Engineer: The surface our binder covers is mostly strands, rich in aromatic side chains and bordered by charged and polar loops. It belongs to the SUKH-3 immunity protein of a toxin-antitoxin system from Herbihabitans rhizosphaerae.

The target sequence: MCPAGTRVGRFHSIGLKKGIPMGSITRRQAIERCPDLGRLGDEWRWEERPLSNIALWGTCYVLGQQFGVFVYLDNSASVIRYVSDRDFDQWYGPIPAMVNCARRMLDEAA

The starting 75-residue minibinder: NLRELLLIIEEALQSLPEEAIEIYRSVIEKVRGDRKKRRKIVDYHFKKFEEEGETKSPEEIVKEIVKWLVENFLQ

In silico complex, binder last:
């Protein structure tokens, strides 16, 4: 069952390698790994991506403005502000910093 | 739509080597605050997927986008 191993961790949760899709995790599991993620409240809608190398995909809509969050398998994240249907800004960083970033954007949008 | 396109791009990007990911992210961060450059980049995303999405994998298309970003924004 084990393939001839030329790469470490290809079939287990070793977060050092990319290119081998791993099933998404639930939002609850992501919060258990990084509690700061729970600071994004119920206004966020989350999609879990099975067989994806992105753990979670979040979206939020506030007073005509749309925001996004990607949570990656290495426990980092990005925040997206959709400026129009043909323009966006994106920030990348550790989950706590990106949660702060997303919360600030929502506060400013409200 | 842009939201769905970005998901496709992000999933493809995460399957690439780390240096390609770093290049993509650095250009996206560099052009924050520059609407003209952001628009040019987004238009290229749409163009590549519209023209090549039926014949190439998302990974191949994103590799070409990263190469284009180097040629146009990091030279």
């Amino acid at each position: 069952m084990c393939p001839a191993g030329t790469r470490v961790g290809r079939f287990h949760s070793i977060g050092l390698k990319k290119g081998i899709p791993m099933g998404s995790i639930t939002r609850r599991q992501a919060i258990e790994r990084c509690p700061d993620l729970g600071r994004l409240g119920d206004e966020w809608r989350w999609e879990e991506r099975p067989l994806s190398n992105i753990a979670l995909w979040g979206t939020c809509y506030v007073l005509g403005q749309q925001f996004g969050v990607f949570v990656y398998l290495d426990n980092s994240a990005s925040v997206i502000r959709y400026v129009s249907d043909r323009d966006f800004d994106q920030w990348y960083g550790p989950i706590p910093a990106m949660v702060n970033c997303a919360r600030r954007m929502l506060d400013e949008a409200a | 739509n842009l939201r769905e396109l970005l998901l496709i791009i992000e999933e493809a990007l995460q399957s690439l080597p780390e240096e390609a990911i770093e290049i993509y992210r650095s250009v996206i961060e560099k052009v924050r605050g520059d609407r003209k450059k952001r628009r040019k980049i987004v238009d290229y995303h749409f163009k590549k997927f519209e023209e090549e999405g039926e014949t190439k994998s998302p990974e191949e298309i994103v590799k070409e986008i990263v190469k284009w970003l180097v040629e146009n924004f990091l030279q």

Analyst: Every structure and binding effect I describe is computed, not measured. The binder's first helix lays leucines against target Trp57, Phe70, Tyr82 and Phe88. Its second helix covers target Tyr92, and its third meets target Arg86, Asp87 and Asp89. Each candidate is compared with the parent, the best design so far.

Engineer: True or false: Glu11 to Gln, Glu18 to Asp and Arg25 to Phe would boost affinity.

Analyst: False; predicted affinity goes down. Gln11 keeps the hydrogen bonds to target Ser52 and Asn53 but, being neutral, loses the salt bridge to target Arg49. Asp18 gains a bridge to target Lys17, and Phe25 touches target Gln90 as well as Tyr92. The lost bridge may outweigh these gains, though no mutation is isolated.

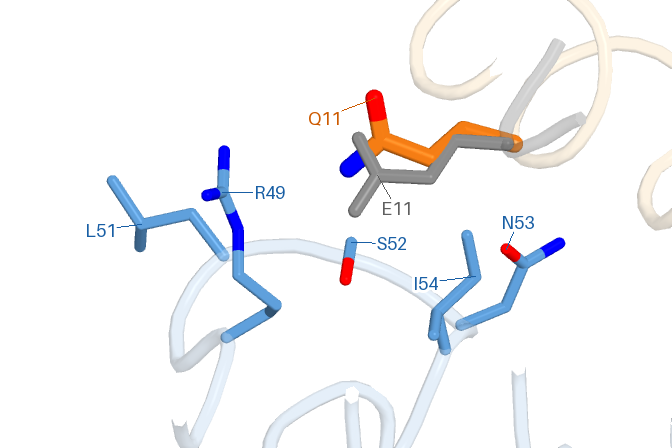
Glu11 to Gln, with the old side chain gray, the new one orange, and target residues including Arg49, Ser52 and Asn53 blue. Throughout, dashed lines are the polar contacts of just the one model drawn; the text goes by what most predictions agree on, which may be fewer bonds.

Engineer: Good or bad for binding: Glu10 to Thr, Arg25 to Met and Arg38 to Glu?

Analyst: Very bad, by prediction, with no reliable placement of the binder. In the parent, Glu10 hydrogen-bonds to target Tyr72 and Gln90, Arg25 rests on target Tyr92, and Arg38 pairs with target Asp87 and Asp89. Threonine may be too short, and glutamate probably repels those aspartates.

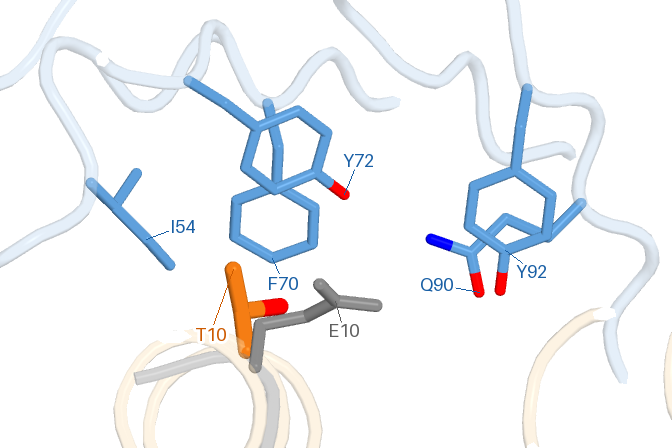
Glu10 to Thr, overlaid on the parent's pose near target Phe70, Tyr72 and Gln90.

Engineer: Do Arg25 to Trp, Glu29 to Leu and Arg39 to Asp push affinity up or down?

Analyst: Far down, the prediction says. Arg25 and Glu29 originally lie against target Tyr92, and Arg39 against target Arg86. The new complex is too uncertain to show which replacement matters.

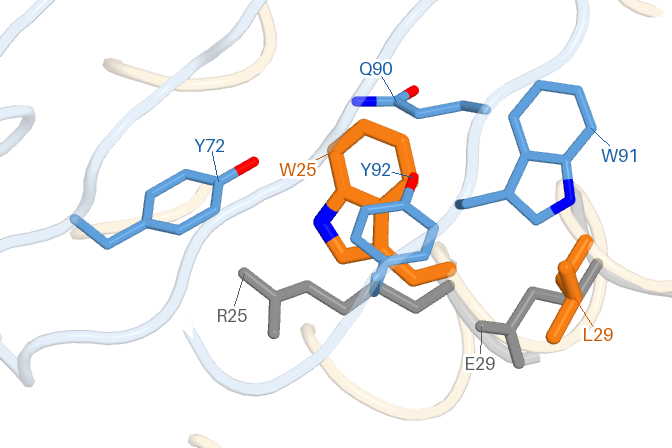
Arg25 to Trp and Glu29 to Leu, overlaid on the parent's pose near target Trp91 and Tyr92.

Engineer: What does Arg25 to Leu alone do to affinity?

Analyst: It lowers predicted affinity sharply and leaves no dependable pose. Arginine's long, flat-ended cation may suit the ring of target Tyr92 in a way branched leucine cannot.

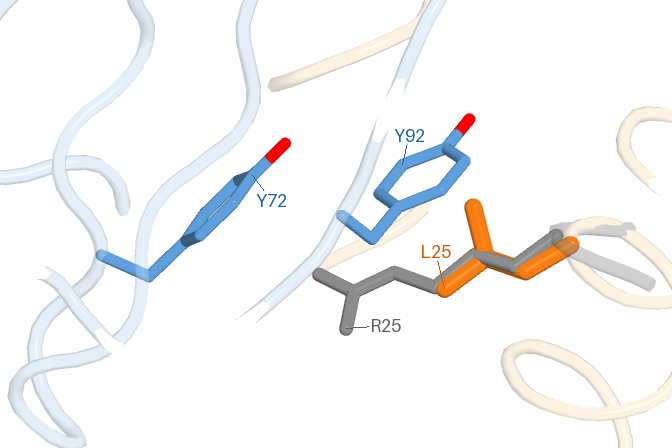
Arg25 to Leu, overlaid on the parent's pose beside target Tyr72 and Tyr92.

Engineer: True or false: Glu18 to Ser, Ile21 to Ala and Tyr24 to Phe would cost some binding.

Analyst: True; much of the predicted binding goes, along with any clear pose. Contacts don't explain it, since of the original residues only Tyr24 even grazes the target, at Tyr92. Perhaps the binder's own packing suffers.

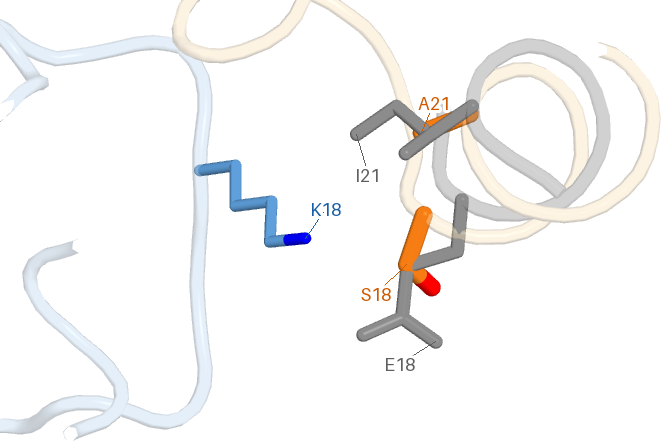
Glu18 to Ser and Ile21 to Ala, overlaid on the parent's pose near target Lys18.

Engineer: True or false: Arg32 to Asn would strengthen binding.

Analyst: False; predicted affinity stays about level, so the parent stays. Asparagine preserves this loop residue's contacts with target Asp89 and Trp91 and its hydrogen bond to the backbone of target Gln90. Binder Arg38 loses its salt bridges, possibly offset by new hydrogen bonds from Glu10 to target Tyr92 and Gly33 to target Asp89.

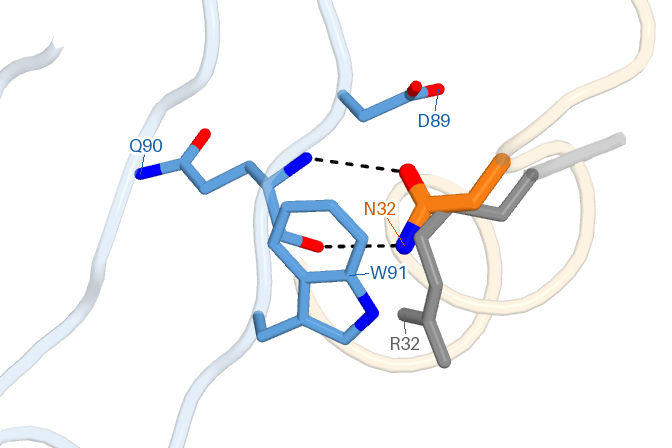
Arg32 to Asn beside target Asp89, Gln90 and Trp91.

Engineer: Is Gly33 to Met good or bad for binding?

Analyst: Very bad in the prediction. Glycine brushes target Asp89, whereas methionine finds no steady partner. The binder shifts, and Leu7, Glu10 and Ile28 lose their packing on target Arg49, Tyr72 and Tyr92, respectively. The loop may need glycine's backbone freedom.

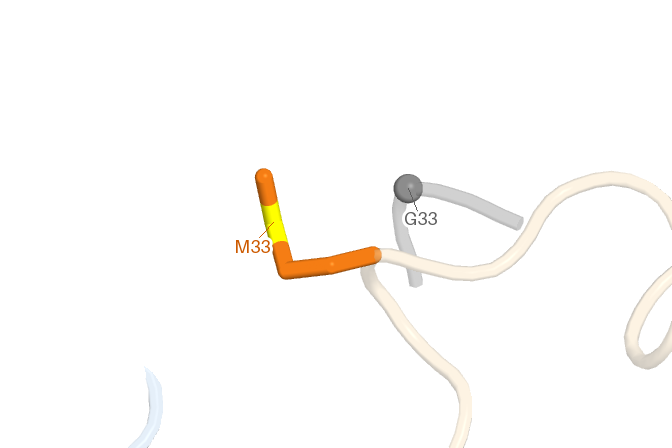
Gly33 to Met, with no target residue near enough to draw.

Engineer: I'd welcome your opinion on whether Gln14 to Met, Ser15 to Gly and Arg39 to Ile push affinity up or down.

Analyst: Up, as computed, and this candidate becomes the parent. Met14 lies against target Asn53 and Tyr72 as glutamine does, and Gly15, like serine, only skims that asparagine. Position 39 switches from target Arg86 to Asp87. Methionine may suit the aromatic ring better, and isoleucine may relieve repulsion between arginines, but I can't credit any one mutation.

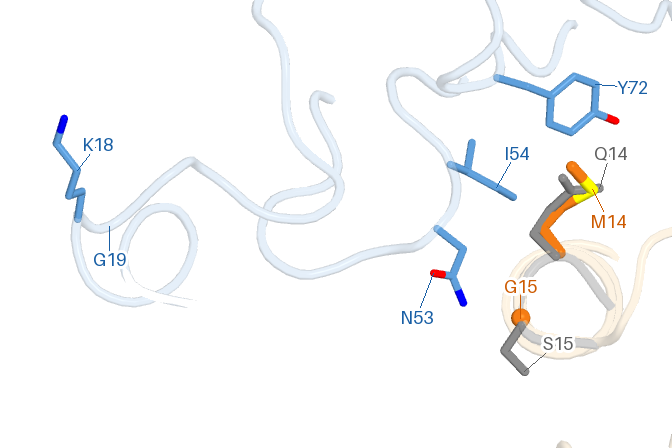
Gln14 to Met and Ser15 to Gly near target Asn53, Ile54 and Tyr72.

Engineer: What do Glu11 to Gln, Met14 to Ile and Ile39 back to Arg do?

Analyst: They lower predicted affinity greatly. Gln11 gives up the bridge to target Arg49 and the backbone hydrogen bond with target Asn53. Ile14 adds contact with target Ile54, while Arg39 leaves target Asp87 and scarcely reaches target Arg86. The missing bridge is again a suspect.

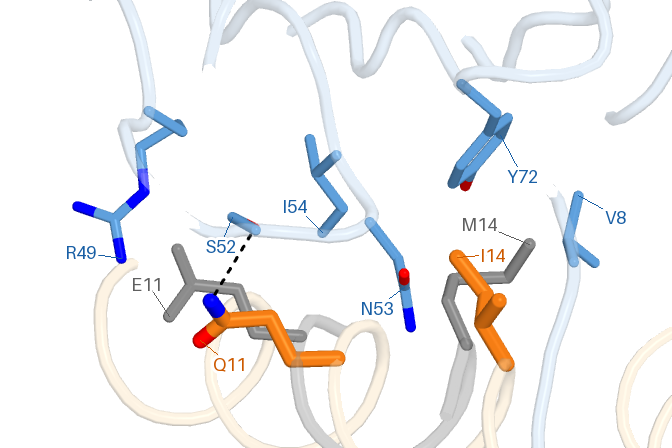
Glu11 to Gln and Met14 to Ile near target Arg49, Ile54 and Tyr72.

Engineer: True or false: Gly15 to Ala would cost some binding.

Analyst: True, predicted binding weakens. Either residue only grazes target Asn53, so local contacts offer no explanation. Farther off, binder Ile28 and Glu29 lose their hold on target Tyr92, though Arg25 gains a hydrogen bond to target Tyr72.

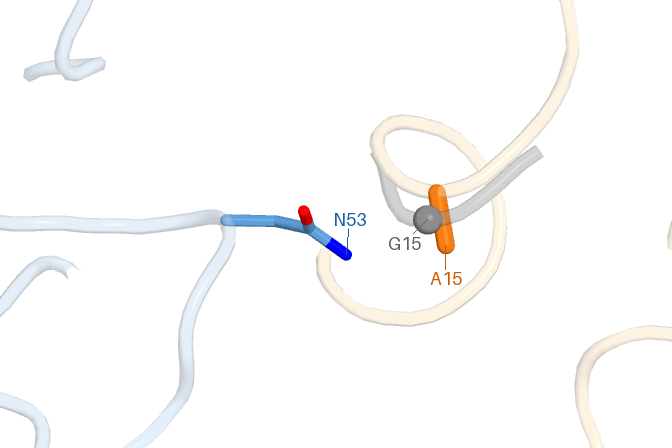
Gly15 to Ala beside target Asn53.

Engineer: True or false: Glu29 to Ile would raise affinity.

Analyst: False; expected affinity falls steeply, and the pose is unresolved. Glutamate lies against target Tyr92. Isoleucine, branched close to the backbone, may fit there poorly or unsettle the helix.

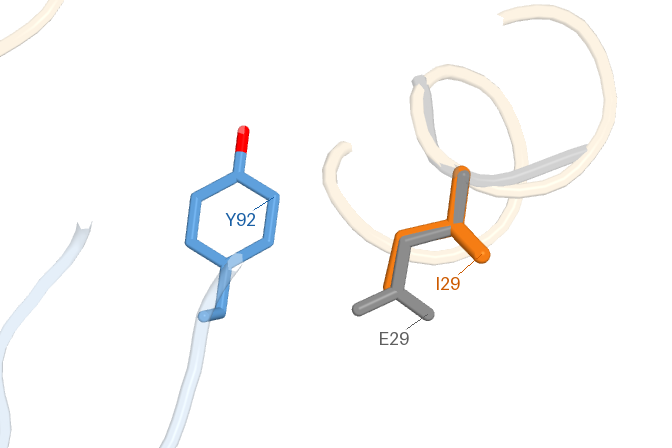
Glu29 to Ile, overlaid on the parent's pose beside target Tyr92.

Engineer: Good or bad: Arg3 to Met, Glu11 to Lys and Arg35 to Leu?

Analyst: Very bad for predicted binding, with no trustworthy pose. In the parent, Arg3 rests on target Trp57 and Tyr82, and Arg35 brushes target Asp87. Lys11 would put a positive charge beside target Arg49, a plausible but unisolated cause.

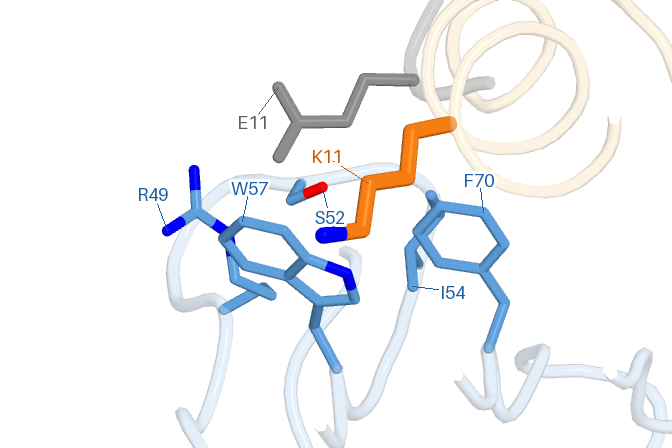
Glu11 to Lys, overlaid on the parent's pose near target Arg49, Ser52 and Ile54.

Engineer: Which way do Glu11 to Leu, Arg32 to Ser and Arg38 to Lys push affinity?

Analyst: Far down in the prediction, and the new contacts are uncertain. Leucine's side chain cannot replace glutamate's bonds to target Arg49 and Ser52. Serine may fall short of target Trp91, and lysine may span target Asp87 and Asp89 less well than arginine.

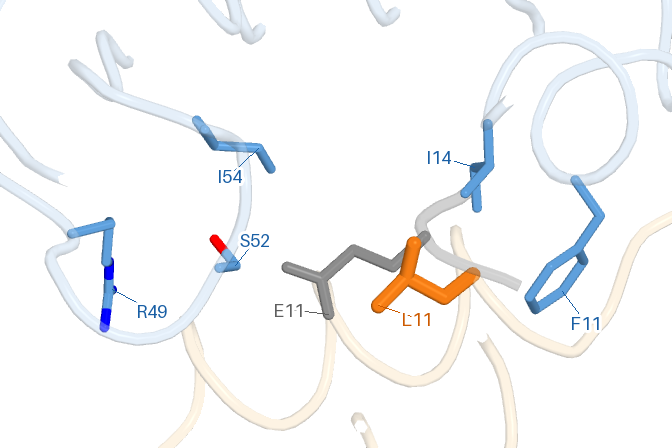
Glu11 to Leu near target Arg49, Ser52 and Ile54.

Engineer: What happens with Leu7 to Phe, Glu29 to Ala and Phe46 to Ser?

Analyst: Modelled affinity drops heavily, without a settled pose. The parent's Leu7 sits against target Arg49 and Trp57, where a ring might crowd. Ala29 would offer target Tyr92 less surface, and Ser46 removes a ring that lightly touches target Asp85. Any of them could contribute.

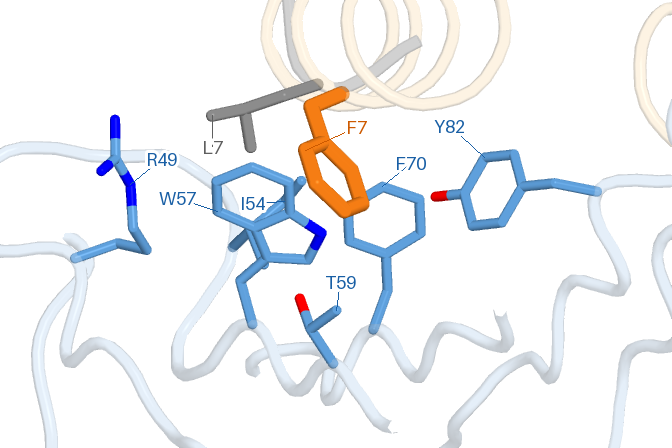
Leu7 to Phe, overlaid on the parent's pose near target Arg49, Trp57 and Phe70.

Engineer: True or false: Arg35 to Tyr would weaken binding.

Analyst: True; the predicted loss is large, and no convincing pose emerges. Arg35's faint contact with target Asp87 hardly explains that, although a positive charge may help near this acidic patch.

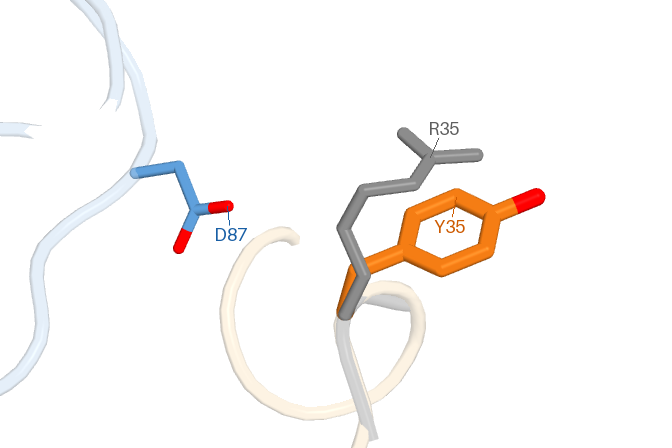
Arg35 to Tyr, overlaid on the parent's pose beside target Asp87.

Engineer: True or false: Arg3 to Pro would boost affinity.

Analyst: True, predicted affinity goes up, making this the parent. Proline keeps the contact with target Tyr82 and gives up target Trp57, so added contacts aren't the reason. Proline often suits a helix's first turn and may steady this one.

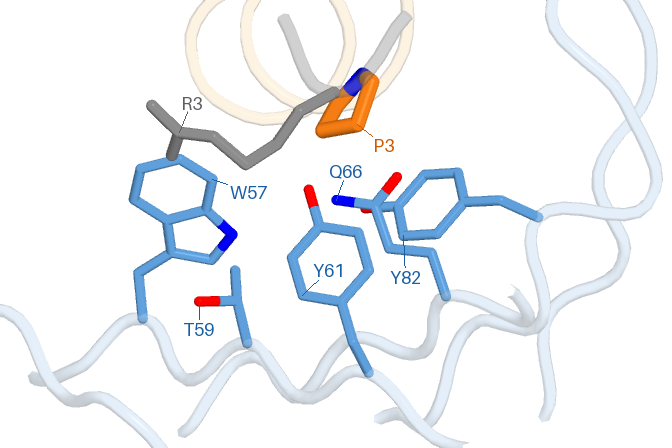
Arg3 to Pro near target Trp57 and Tyr82.

Engineer: Good or bad for binding: Glu18 to Ile?

Analyst: Neither, by prediction, and it isn't kept. Neither side chain makes lasting contact with the target.

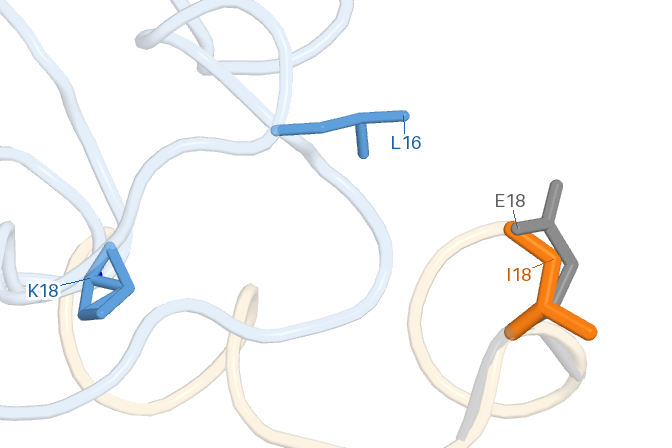
Glu18 to Ile near target Leu16 and Lys18.

Engineer: In your opinion, does Glu18 to Leu move affinity up or down?

Analyst: Far down, as modelled. Leucine also lacks a steady target contact, and binder Arg25 even gains a hydrogen bond to target Tyr72. The contacts don't explain why leucine and isoleucine differ.

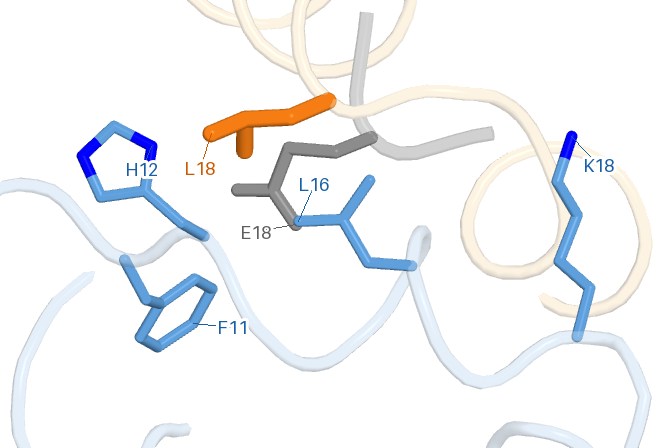
Glu18 to Leu near target Phe11, His12, Leu16 and Lys18.

Engineer: What does Glu19 to Leu do to affinity?

Analyst: It lowers predicted affinity greatly. Neither residue steadily touches the target, yet the binder shifts, bringing Glu10 and Leu13 against target Leu16. Glu10 loses its hydrogen bond to target Gln90, and Glu11 loses contacts with target Asn53 and Ile54. The effect appears indirect.

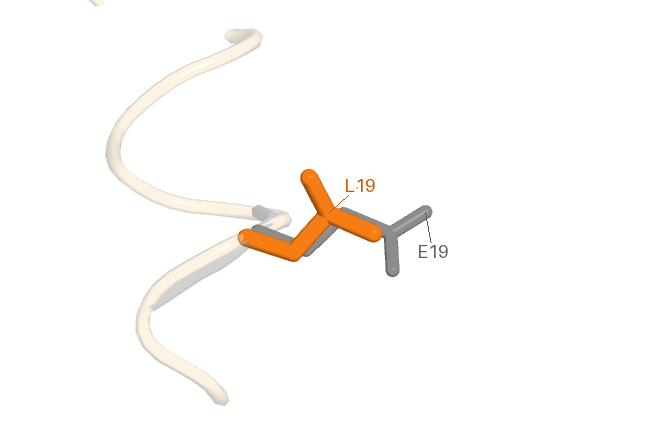
Glu19 to Leu, with the parent overlaid on the new pose and no target residue near enough to draw.

Engineer: Which design comes out best overall?

Analyst: The one carrying Arg3 to Pro, Gln14 to Met, Ser15 to Gly and Arg39 to Ile. It is predicted to bind far better than the start, with a confidently modelled interface.

Its sequence: NLPELLLIIEEALMGLPEEAIEIYRSVIEKVRGDRKKRIKIVDYHFKKFEEEGETKSPEEIVKEIVKWLVENFLQ

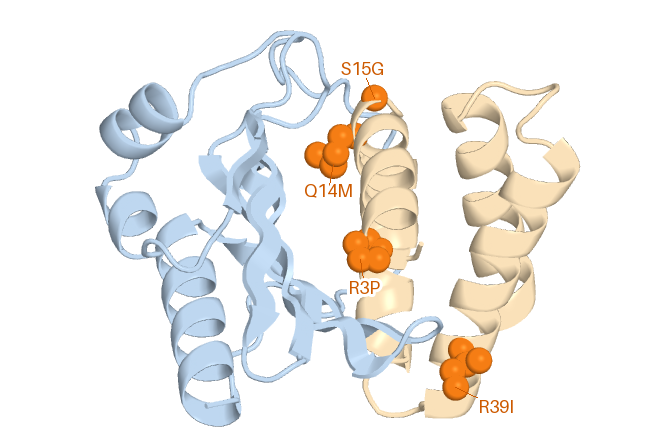
The final complex, with the target pale blue, the binder pale orange and side chains that differ from the start as orange spheres.

Engineer: So what does this target want from a binder?

Analyst: The predictions favor nonpolar side chains over its aromatic strands. Binder Leu2, Pro3, Leu6 and Leu7 cover target Trp57, Phe70, Tyr82 and Phe88, with Ile28 and Val42 also on that last ring and Met14 on target Tyr72.

Around these, they favor matched polar groups: glutamate at binder position 10 for target Tyr72 and Gln90, acids at 11 and 43 for target Arg49 and Arg86, and arginine at 38 for target Asp87. That evidence comes from contacts and combined mutations. Single mutations support long, charged Arg25 and Glu29 against target Tyr92, while binder position 32 accepts arginine or asparagine.

They argue against branched hydrophobic replacements at binder positions 25 and 29, removing the negative charge at 11, and enlarging Gly15 or Gly33. Positions with little target contact also need care, since leucine at 18 or 19 and tyrosine at 35 each sharply weaken predicted binding.